Designing a nanobody against a BrnT family toxin

The target is a BrnT family toxin from Alphaproteobacteria, possibly just one domain of the protein. Its site spans an N-terminal strand, a helical surface and nearby loops, and mixes hydrophobic side chains with acidic ones.

Target sequence: MDFEWDETKRLKNIKKHALDFIDAVVLFSNPHLTGLAKTIDAEERQLATGMIEDVCVNAVFTMRGSTIRIISMRRARDAEKQRYQKIFSS

The binder is a 118-residue nanobody, which starts as: QVQLQESGGGLVQAGGSLRLSCAASGYTSGILLMGWYRQAPGKEREFVAAIKSSGSTYYADSVKGRFTISRDNAKNTVYLQMNSLKPEDTAVYYCAAFVRGSNVRRYWGQGTQVTVSS

Co-folded model of the target and the binder:
Amino acid sequence: MDFEWDETKRLKNIKKHALDFIDAVVLFSNPHLTGLAKTIDAEERQLATGMIEDVCVNAVFTMRGSTIRIISMRRARDAEKQRYQKIFSS
Amino acid sequence: QVQLQESGGGLVQAGGSLRLSCAASGYTSGILLMGWYRQAPGKEREFVAAIKSSGSTYYADSVKGRFTISRDNAKNTVYLQMNSLKPEDTAVYYCAAFVRGSNVRRYWGQGTQVTVSS
């Protein structure tokens, strides 16, 4: 499984959210939820909710062949975190 | 072509320690992240620990406080110090490296067996 992104957007995301797109590697290696987000210009965007260490994170991505293209990452809101915990906790 | 060479696996009694090493070679672009995954028989390969080129580290909950990942950037080698080993830690441990390129690609080592006896 490979990853890609726009480098300018990666730097912007670090500045805005303190989250680095390379850390999506960790998110997708741990238990995570996926679902549909908006379709923009005929490109289906998906949302992943998962963990990077102790932080619950939402990542917006799209599939390009077998490659995951990361579009943005932010910390999950309380409701999103609770939904994740309900599915993956005992 | 990227090659990852693991070493340091073996048999150890519960409560013991092992240190794994993984040396990377054959890359033409920078390595963004290196880490360790493990696979017990009949289970999926699971994340253990990772370290970014910046020095930031990540751990699976099951190993926090017991395992420490470190990196020698001059040698592009990562180490996994495994302390307080439990029988549940028994697995083949795989080194992984994420290498910059037109896409970020993940490369796997051949794996090294760690066996923790009770």
């Amino acid at each position: 499984m490979d990853f890609e992104w726009d480098e300018t957007k990666r730097l912007k995301n670090i500045k805005k959210h303190a989250l680095d797109f390379i850390d999506a590697v960790v998110l997708f290696s741990n238990p995570h939820l996926t679902g549909l987000a908006k379709t923009i210009d005929a490109e289906e965007r998906q949302l992943a909710t998962g963990m990077i260490e102790d932080v619950c994170v939402n990542a917006v991505f799209t599939m390009r062949g077998s490659t995951i293209r990361i579009i943005s990452m932010r910390r999950a809101r309380d409701a999103e975190k609770q939904r994740y915990q309900k599915i993956f906790s005992s | 072509q990227v090659q990852l060479q693991e070493s340091g696996g073996g048999l150890v009694q519960a409560g013991g320690s092992l240190r794994l090493s993984c040396a990377a070679s054959g890359y033409t672009s920078g390595i963004l992240l290196m880490g360790w995954y493990r696979q017990a028989p009949g289970k999926e390969r699971e994340f253990v620990a990772a370290i970014k080129s910046s020095g930031s580290t990540y751990y699976a909950d099951s190993v926090k406080g017991r395992f420490t990942i470190s990196r020698d950037n001059a040698k592009n080698t990562v180490y996994l110090q495994m302390n307080s080993l439990k029988p549940e830690d028994t697995a083949v441990y795989y080194c992984a490296a994420f290498v910059r390129g037109s896409n970020v690609r993940r490369y796997w080592g051949q794996g090294t067996q760690v066996t923790v006896s009770s």

Residues are numbered sequentially along each chain, not by an antibody scheme. All structures, and all verdicts on whether a change helps or hurts binding, come from computation rather than measurement. Each round alters the baseline, meaning the best design so far.

1. In the binder's CDR2, Lys52 forms salt bridges with the target's Asp20 and Asp23 and lies against Ile22. What does K52R do? The variant is predicted to bind worse, and no reliable pose emerges. Arginine keeps the positive charge, so charge alone seems insufficient: its broad guanidinium group may not fit where lysine's compact tip does.

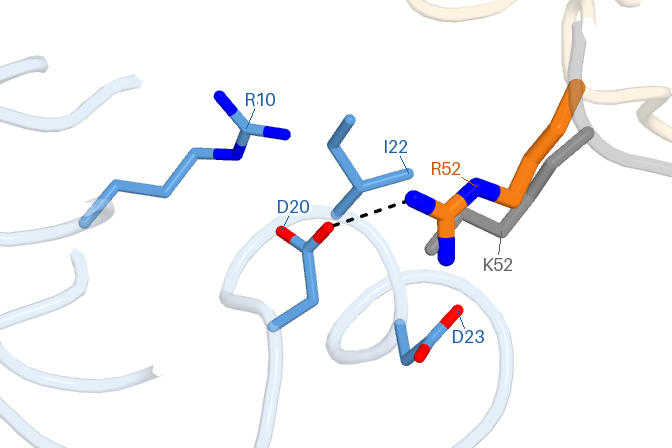
K52R near the target's Arg10, Asp20, Ile22 and Asp23, with the old side chain gray, the new one orange and target residues blue. Each close-up shows one of several predicted models, with close polar atoms joined by dashes; the description keeps to bonds found in a majority of the models.

2. The binder's Tyr59, also in CDR2, has no consistent contact with the target. Does Y59K matter? Computed binding goes up, and this becomes the baseline. Lys59 makes a backbone hydrogen bond to the target's Glu53. Elsewhere, the binder's Leu32 now meets Trp5, and its Arg106 gains a backbone hydrogen bond to Asp2. Since the new bond at 59 uses the backbone, the benefit may come from how the nanobody settles more than from lysine's charge.

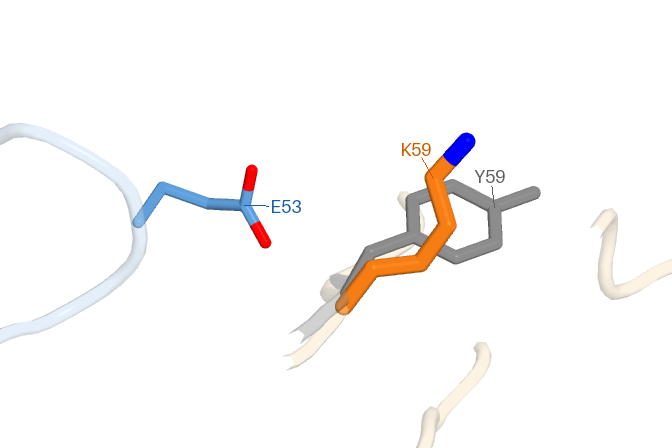
Y59K beside the target's Glu53.

3. Leu32 in CDR1 rests on the target's Trp5 and Ile22. Val104 in CDR3 touches Phe3 and Trp5 and hydrogen-bonds to Phe3, backbone to backbone. How do L32K and V104H fare together? The predicted effect is strongly negative, and the complex cannot be placed with confidence. Both substitutions bring polar groups to a hydrophobic patch, a plausible cause, though their shares cannot be separated.

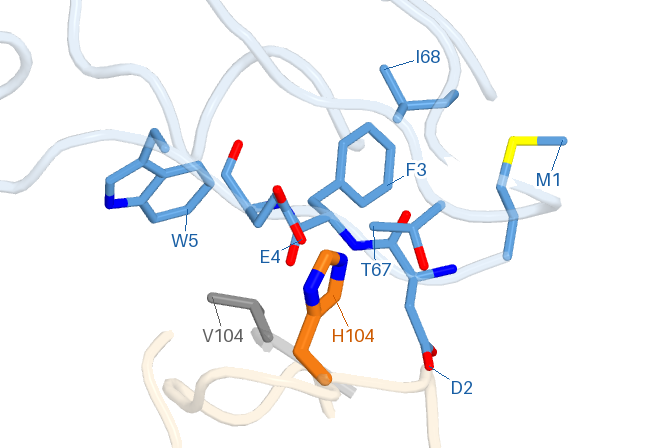
V104H laid onto the earlier design's pose, with the target's Met1 through Trp5, Thr67 and Ile68.

4. The binder's Asn103 only grazes the target's Phe3, Glu4 and Thr67, while Leu32 covers Trp5 and Ile22. What follows from L32A with N103D? This pair is predicted to bind far worse, with no dependable pose. Alanine gives up most of leucine's hydrophobic reach, and aspartate brings negative charge toward an acidic strand. Either could be responsible.

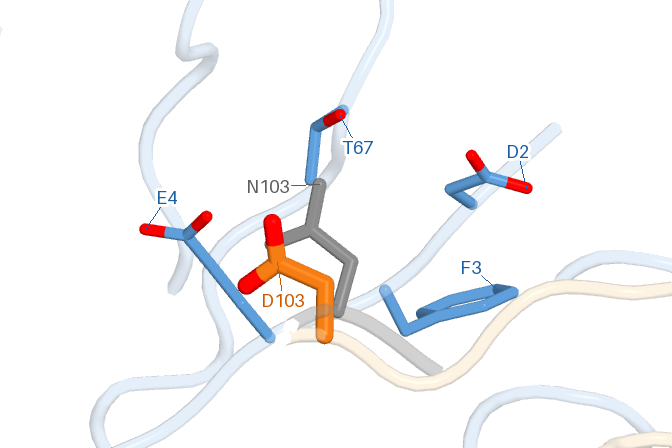
N103D laid onto the earlier design's pose, near the target's Asp2, Phe3, Glu4 and Thr67.

5. Tyr58 in CDR2 hydrogen-bonds to the target's Asp23 and lies across Val26, Ile52 and Glu53. What is the effect of Y58L? The variant is inferior by the score. Leu58 touches only Asp23 and Val26, and the pose shifts. New contacts appear, including a salt bridge from the binder's Arg105 to Glu4. However, Leu32 leaves Trp5, and the binder loses its hydrogen bonds from Tyr37 to Ser29 and from Val104 to Phe3. Leucine probably cannot span the surface that the ring covers.

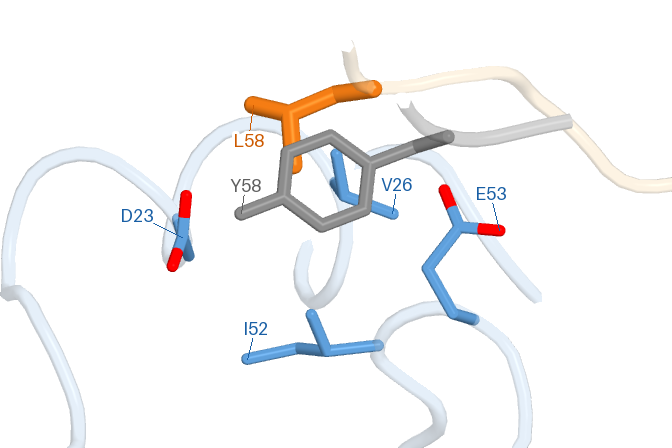
Y58L among the target's Asp23, Val26, Ile52 and Glu53.

6. The binder's Tyr58 still bonds to Asp23 and covers Val26, Ile52 and Glu53, and Lys59 has its backbone bond to Glu53. What happens with Y58F and K59H? The predicted effect is positive, and both enter the baseline. Phe58 keeps the packing without the bond to Asp23, and His59 keeps the backbone bond. The tyrosine hydroxyl thus appears dispensable, but the contacts do not explain the gain, and neither substitution can claim it alone.

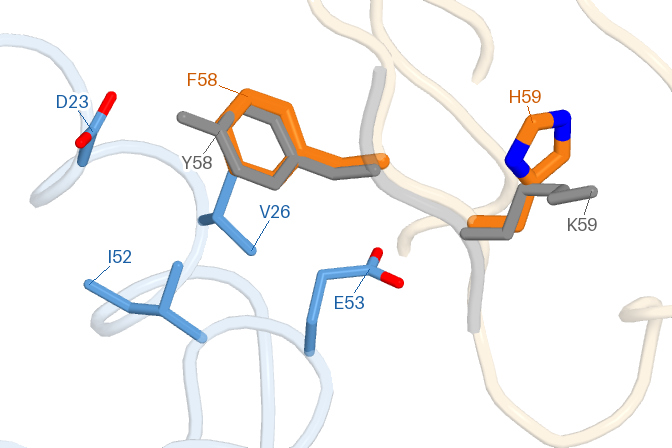
Y58F and K59H with the target's Asp23, Val26, Ile52 and Glu53.

7. In CDR3, Arg106 lies against the target's Met1 and has a backbone hydrogen bond to Asp2. How does R106K compare? Computed binding goes down. Lys106 still touches Met1, but the bond to Asp2 disappears. With the charge unchanged, arginine's length or shape may be what holds this stretch of backbone in position.

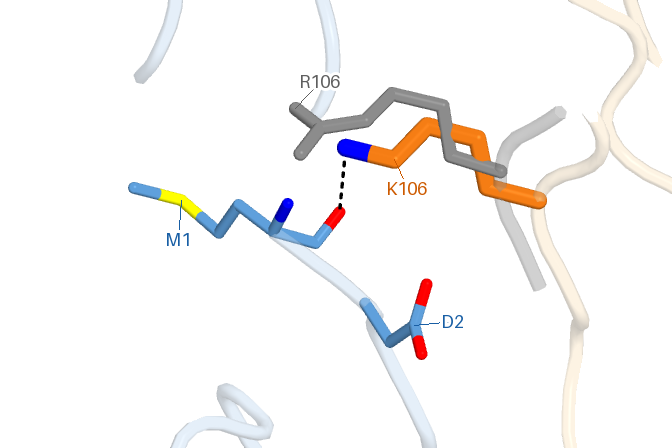
R106K next to the target's Met1 and Asp2.

8. The binder's Phe98 nestles against the target's Phe3 and Val25, and Arg106 engages Met1 and Asp2. Where do F98L and R106K together lead? The design is far inferior by the score, and its placement is uncertain. R106K alone costs less, so F98L probably adds to the damage, perhaps because leucine fills the space between Phe3 and Val25 less fully.

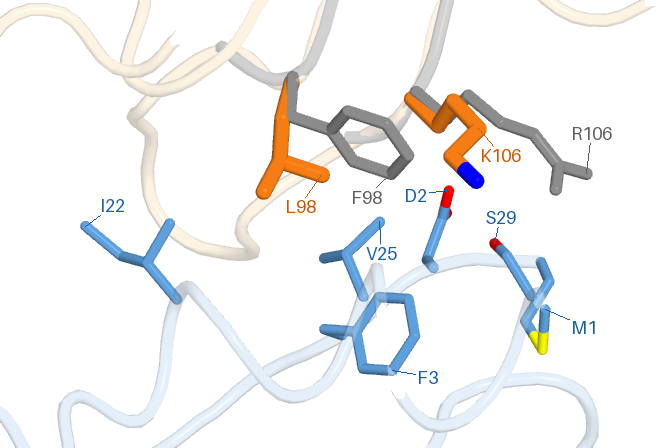
F98L and R106K with the target's Met1, Asp2, Phe3, Ile22, Val25 and Ser29.

9. Phe58 of the binder covers the target's Val26, Ile52 and Glu53, while Arg106 sits by Met1 and Asp2. What comes of F58N with R106V? Computed binding falls steeply, and no trustworthy pose is found. Small, polar asparagine is a poor match for a largely hydrophobic surface, and valine lacks arginine's reach. The loss cannot be assigned to just one of them.

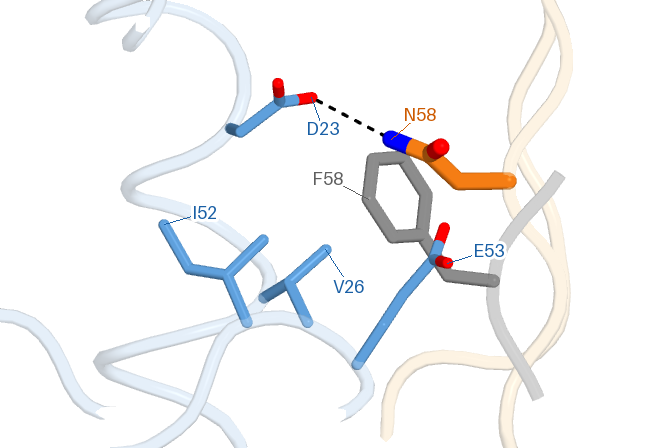
F58N near the target's Asp23, Val26, Ile52 and Glu53.

10. What if the binder's Arg106, with its contact to Met1 and backbone bond to Asp2, is changed alone by R106Y? The variant is predicted to bind much worse and has no well-defined pose. A large side chain is apparently not enough. The rigid, uncharged ring may be unable to lie along the target's N-terminus as arginine does.

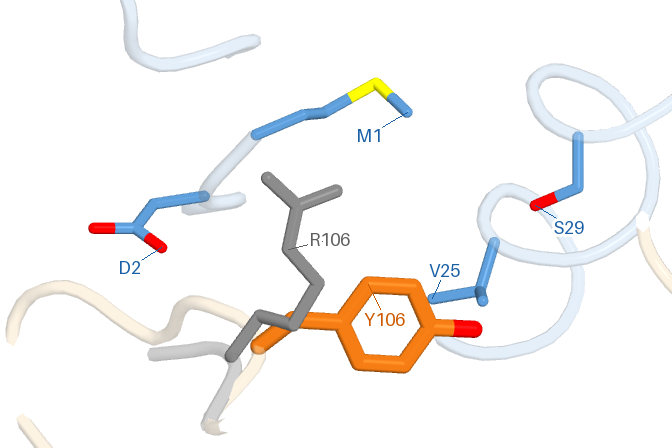
R106Y laid onto the earlier design's pose, with the target's Met1, Asp2, Val25 and Ser29.

11. In the current baseline, the binder's Leu32 touches only the target's Ile22. What does L32G bring? The predicted effect is large and negative, leaving the binding arrangement unresolved. Glycine removes the hydrophobic side chain and may also loosen CDR1. A residue with little contact can still matter greatly to the prediction.

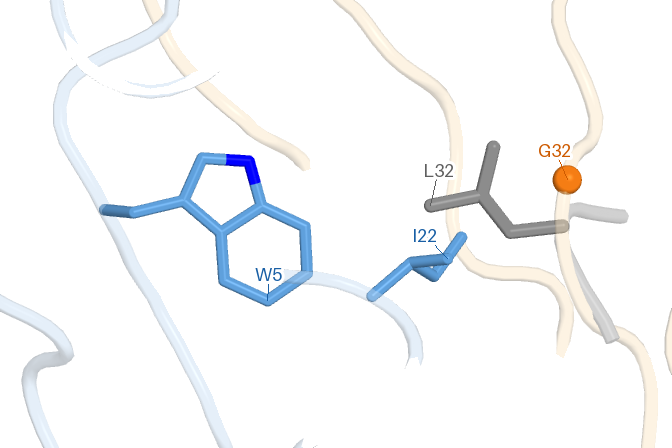
L32G near the target's Trp5 and Ile22.

12. In CDR3, Phe98 contacts the target's Phe3 and Val25, and Arg105 lies against Asp2. How does the design respond to F98Y and R105G? Computed binding drops sharply. Tyr98 keeps Val25 but trades Phe3 for Ile22, and Gly105 makes no lasting contact. The binder's Arg106 gains a salt bridge to Asp2 and a hydrogen bond to the Met1 backbone, but the links from Tyr37 to Ser29, Lys52 to Asp20 and His59 to Glu53 are lost. Either the added hydroxyl or a more flexible loop could be disturbing the wider interface.

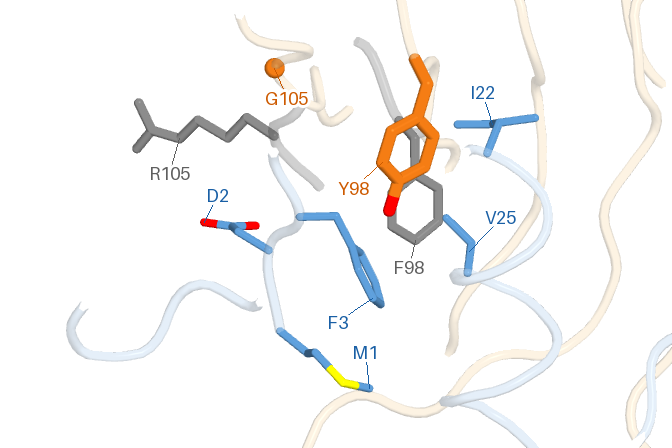
F98Y and R105G with the target's Met1, Asp2, Phe3, Ile22 and Val25.

13. The binder's Phe58 spans the target's Val26, Ile52 and Glu53. What difference does F58I make? The result is far inferior by the score. Ile58 reaches only Val26, and the nanobody moves. Its Leu32 now meets Arg10, Phe98 meets Trp5 and Asn103 bonds to Arg69, while the same links to Ser29, Asp20 and Glu53 break as in round 12. Taken with Y58L, this suggests that the position needs a broad aromatic ring and that hydrophobicity alone falls short.

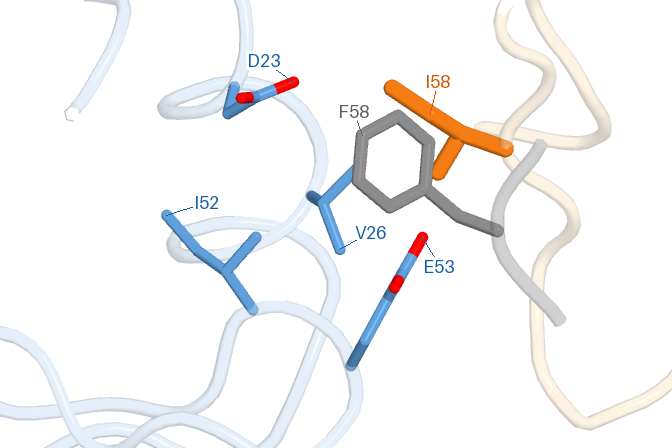
F58I among the target's Asp23, Val26, Ile52 and Glu53.

14. Leu32 of the binder leans on the target's Ile22, in a region that also holds Trp5 and Arg10. What is the outcome of L32D? It is predicted to bind far worse, with no convincing pose. Any attraction to Arg10 probably cannot repay the cost of putting a short, charged side chain against a hydrophobic surface.

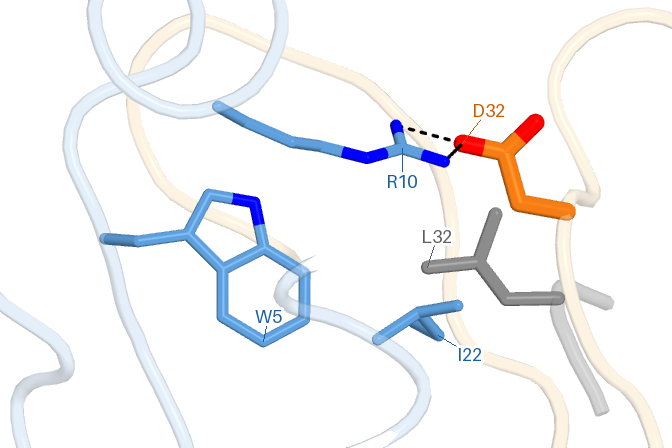
L32D with the target's Trp5, Arg10 and Ile22.

15. The binder's Asn103 makes only glancing contact with the target's Phe3, Glu4 and Thr67. How does N103M turn out? The variant is superior by the score and becomes the baseline. Met103 lies against Asp2. Its longer, flexible, uncharged side chain may settle along the target's N-terminal strand more snugly than asparagine can.

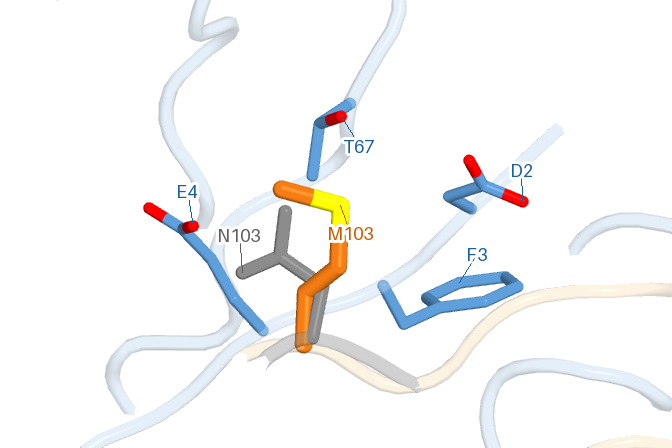
N103M beside the target's Asp2, Phe3, Glu4 and Thr67.

16. In this baseline, the binder's Leu32 touches both Trp5 and Ile22 of the target. What does L32I change? Computed binding goes down a long way. Ile32 keeps the same partners, and the binder's Phe58 adds a contact with Asp23, so the contacts do not account for the loss. Branching closer to the backbone may strain CDR1 or spoil the detailed fit.

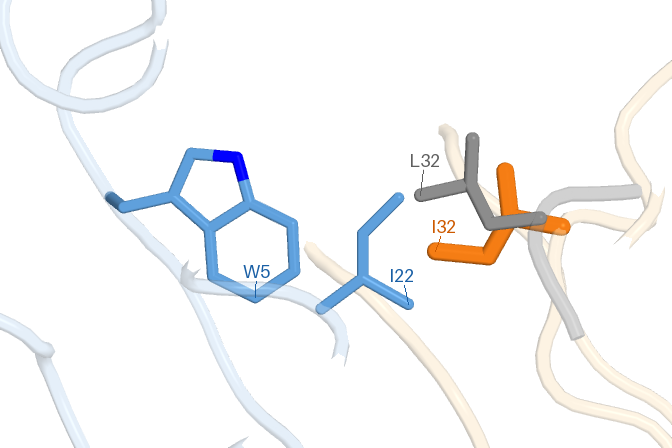
L32I against the target's Trp5 and Ile22.

17. The binder's Lys52 pairs with the target's Asp20 and Asp23 and touches Ile22, while Thr57 just brushes Glu53. What results from K52H with T57V? The predicted effect is strongly negative, and no pose can be trusted. Histidine is shorter than lysine and mostly neutral, so it would be unlikely to sustain the salt bridges, although T57V may also contribute.

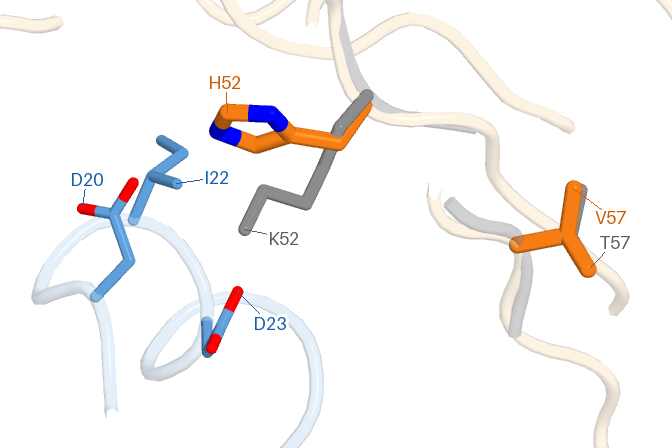
K52H and T57V laid onto the earlier design's pose, with the target's Asp20, Ile22 and Asp23.

The best design overall comes from round 15 and differs from the start by Y58F, Y59H and N103M. It is predicted to bind far better than the starting nanobody, and its interface is modelled with confidence.

Final sequence: QVQLQESGGGLVQAGGSLRLSCAASGYTSGILLMGWYRQAPGKEREFVAAIKSSGSTFHADSVKGRFTISRDNAKNTVYLQMNSLKPEDTAVYYCAAFVRGSMVRRYWGQGTQVTVSS

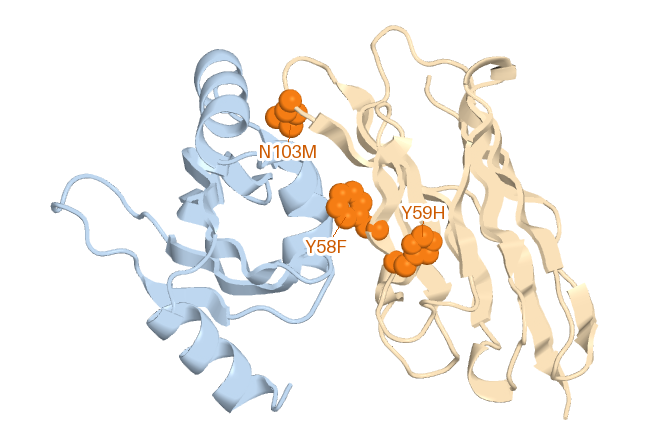
The whole final complex, with the target pale blue, the binder pale orange and side chains that differ from the start as orange spheres.

Against this target, the predictions favor closely fitted hydrophobic contacts bordered by positive charges. The binder's Leu32 and Leu33 cover the target's Ile22, with Leu32 also reaching Trp5. Position 32 appears to need leucine specifically, since even isoleucine scores far lower. Phe98 and Val104 cover Phe3, along with Val25 and Trp5 respectively, and are best kept, though they are only changed in combination with other substitutions. Position 58 favors an aromatic ring across Val26, Ile52 and Glu53.

For the target's Asp20 and Asp23, the predictions prefer lysine at binder position 52. Along the target's N-terminal strand, they favor methionine at 103, arginine at 106 and the backbone pairing of Val104 with Phe3, while Arg105 adds a salt bridge to Asp2. Position 59 bonds to Glu53 through its backbone with either lysine or histidine. The binder's framework contributes too, though it is untested: Tyr37 bonds to Ser29, Phe47 touches Val26, Ser29 and Asn30, and Lys64 pairs with Glu53 and Asp54. Also untested is the binder's Arg100, which sits near the like-charged Arg10 of the target.

The predictions argue against shrinking the hydrophobic anchors, putting charge among them or replacing the ring at 58 with an aliphatic side chain. They also warn against treating similar residues as interchangeable: lysine and arginine at 52 or 106, and leucine and isoleucine at 32, are not equivalent on this surface.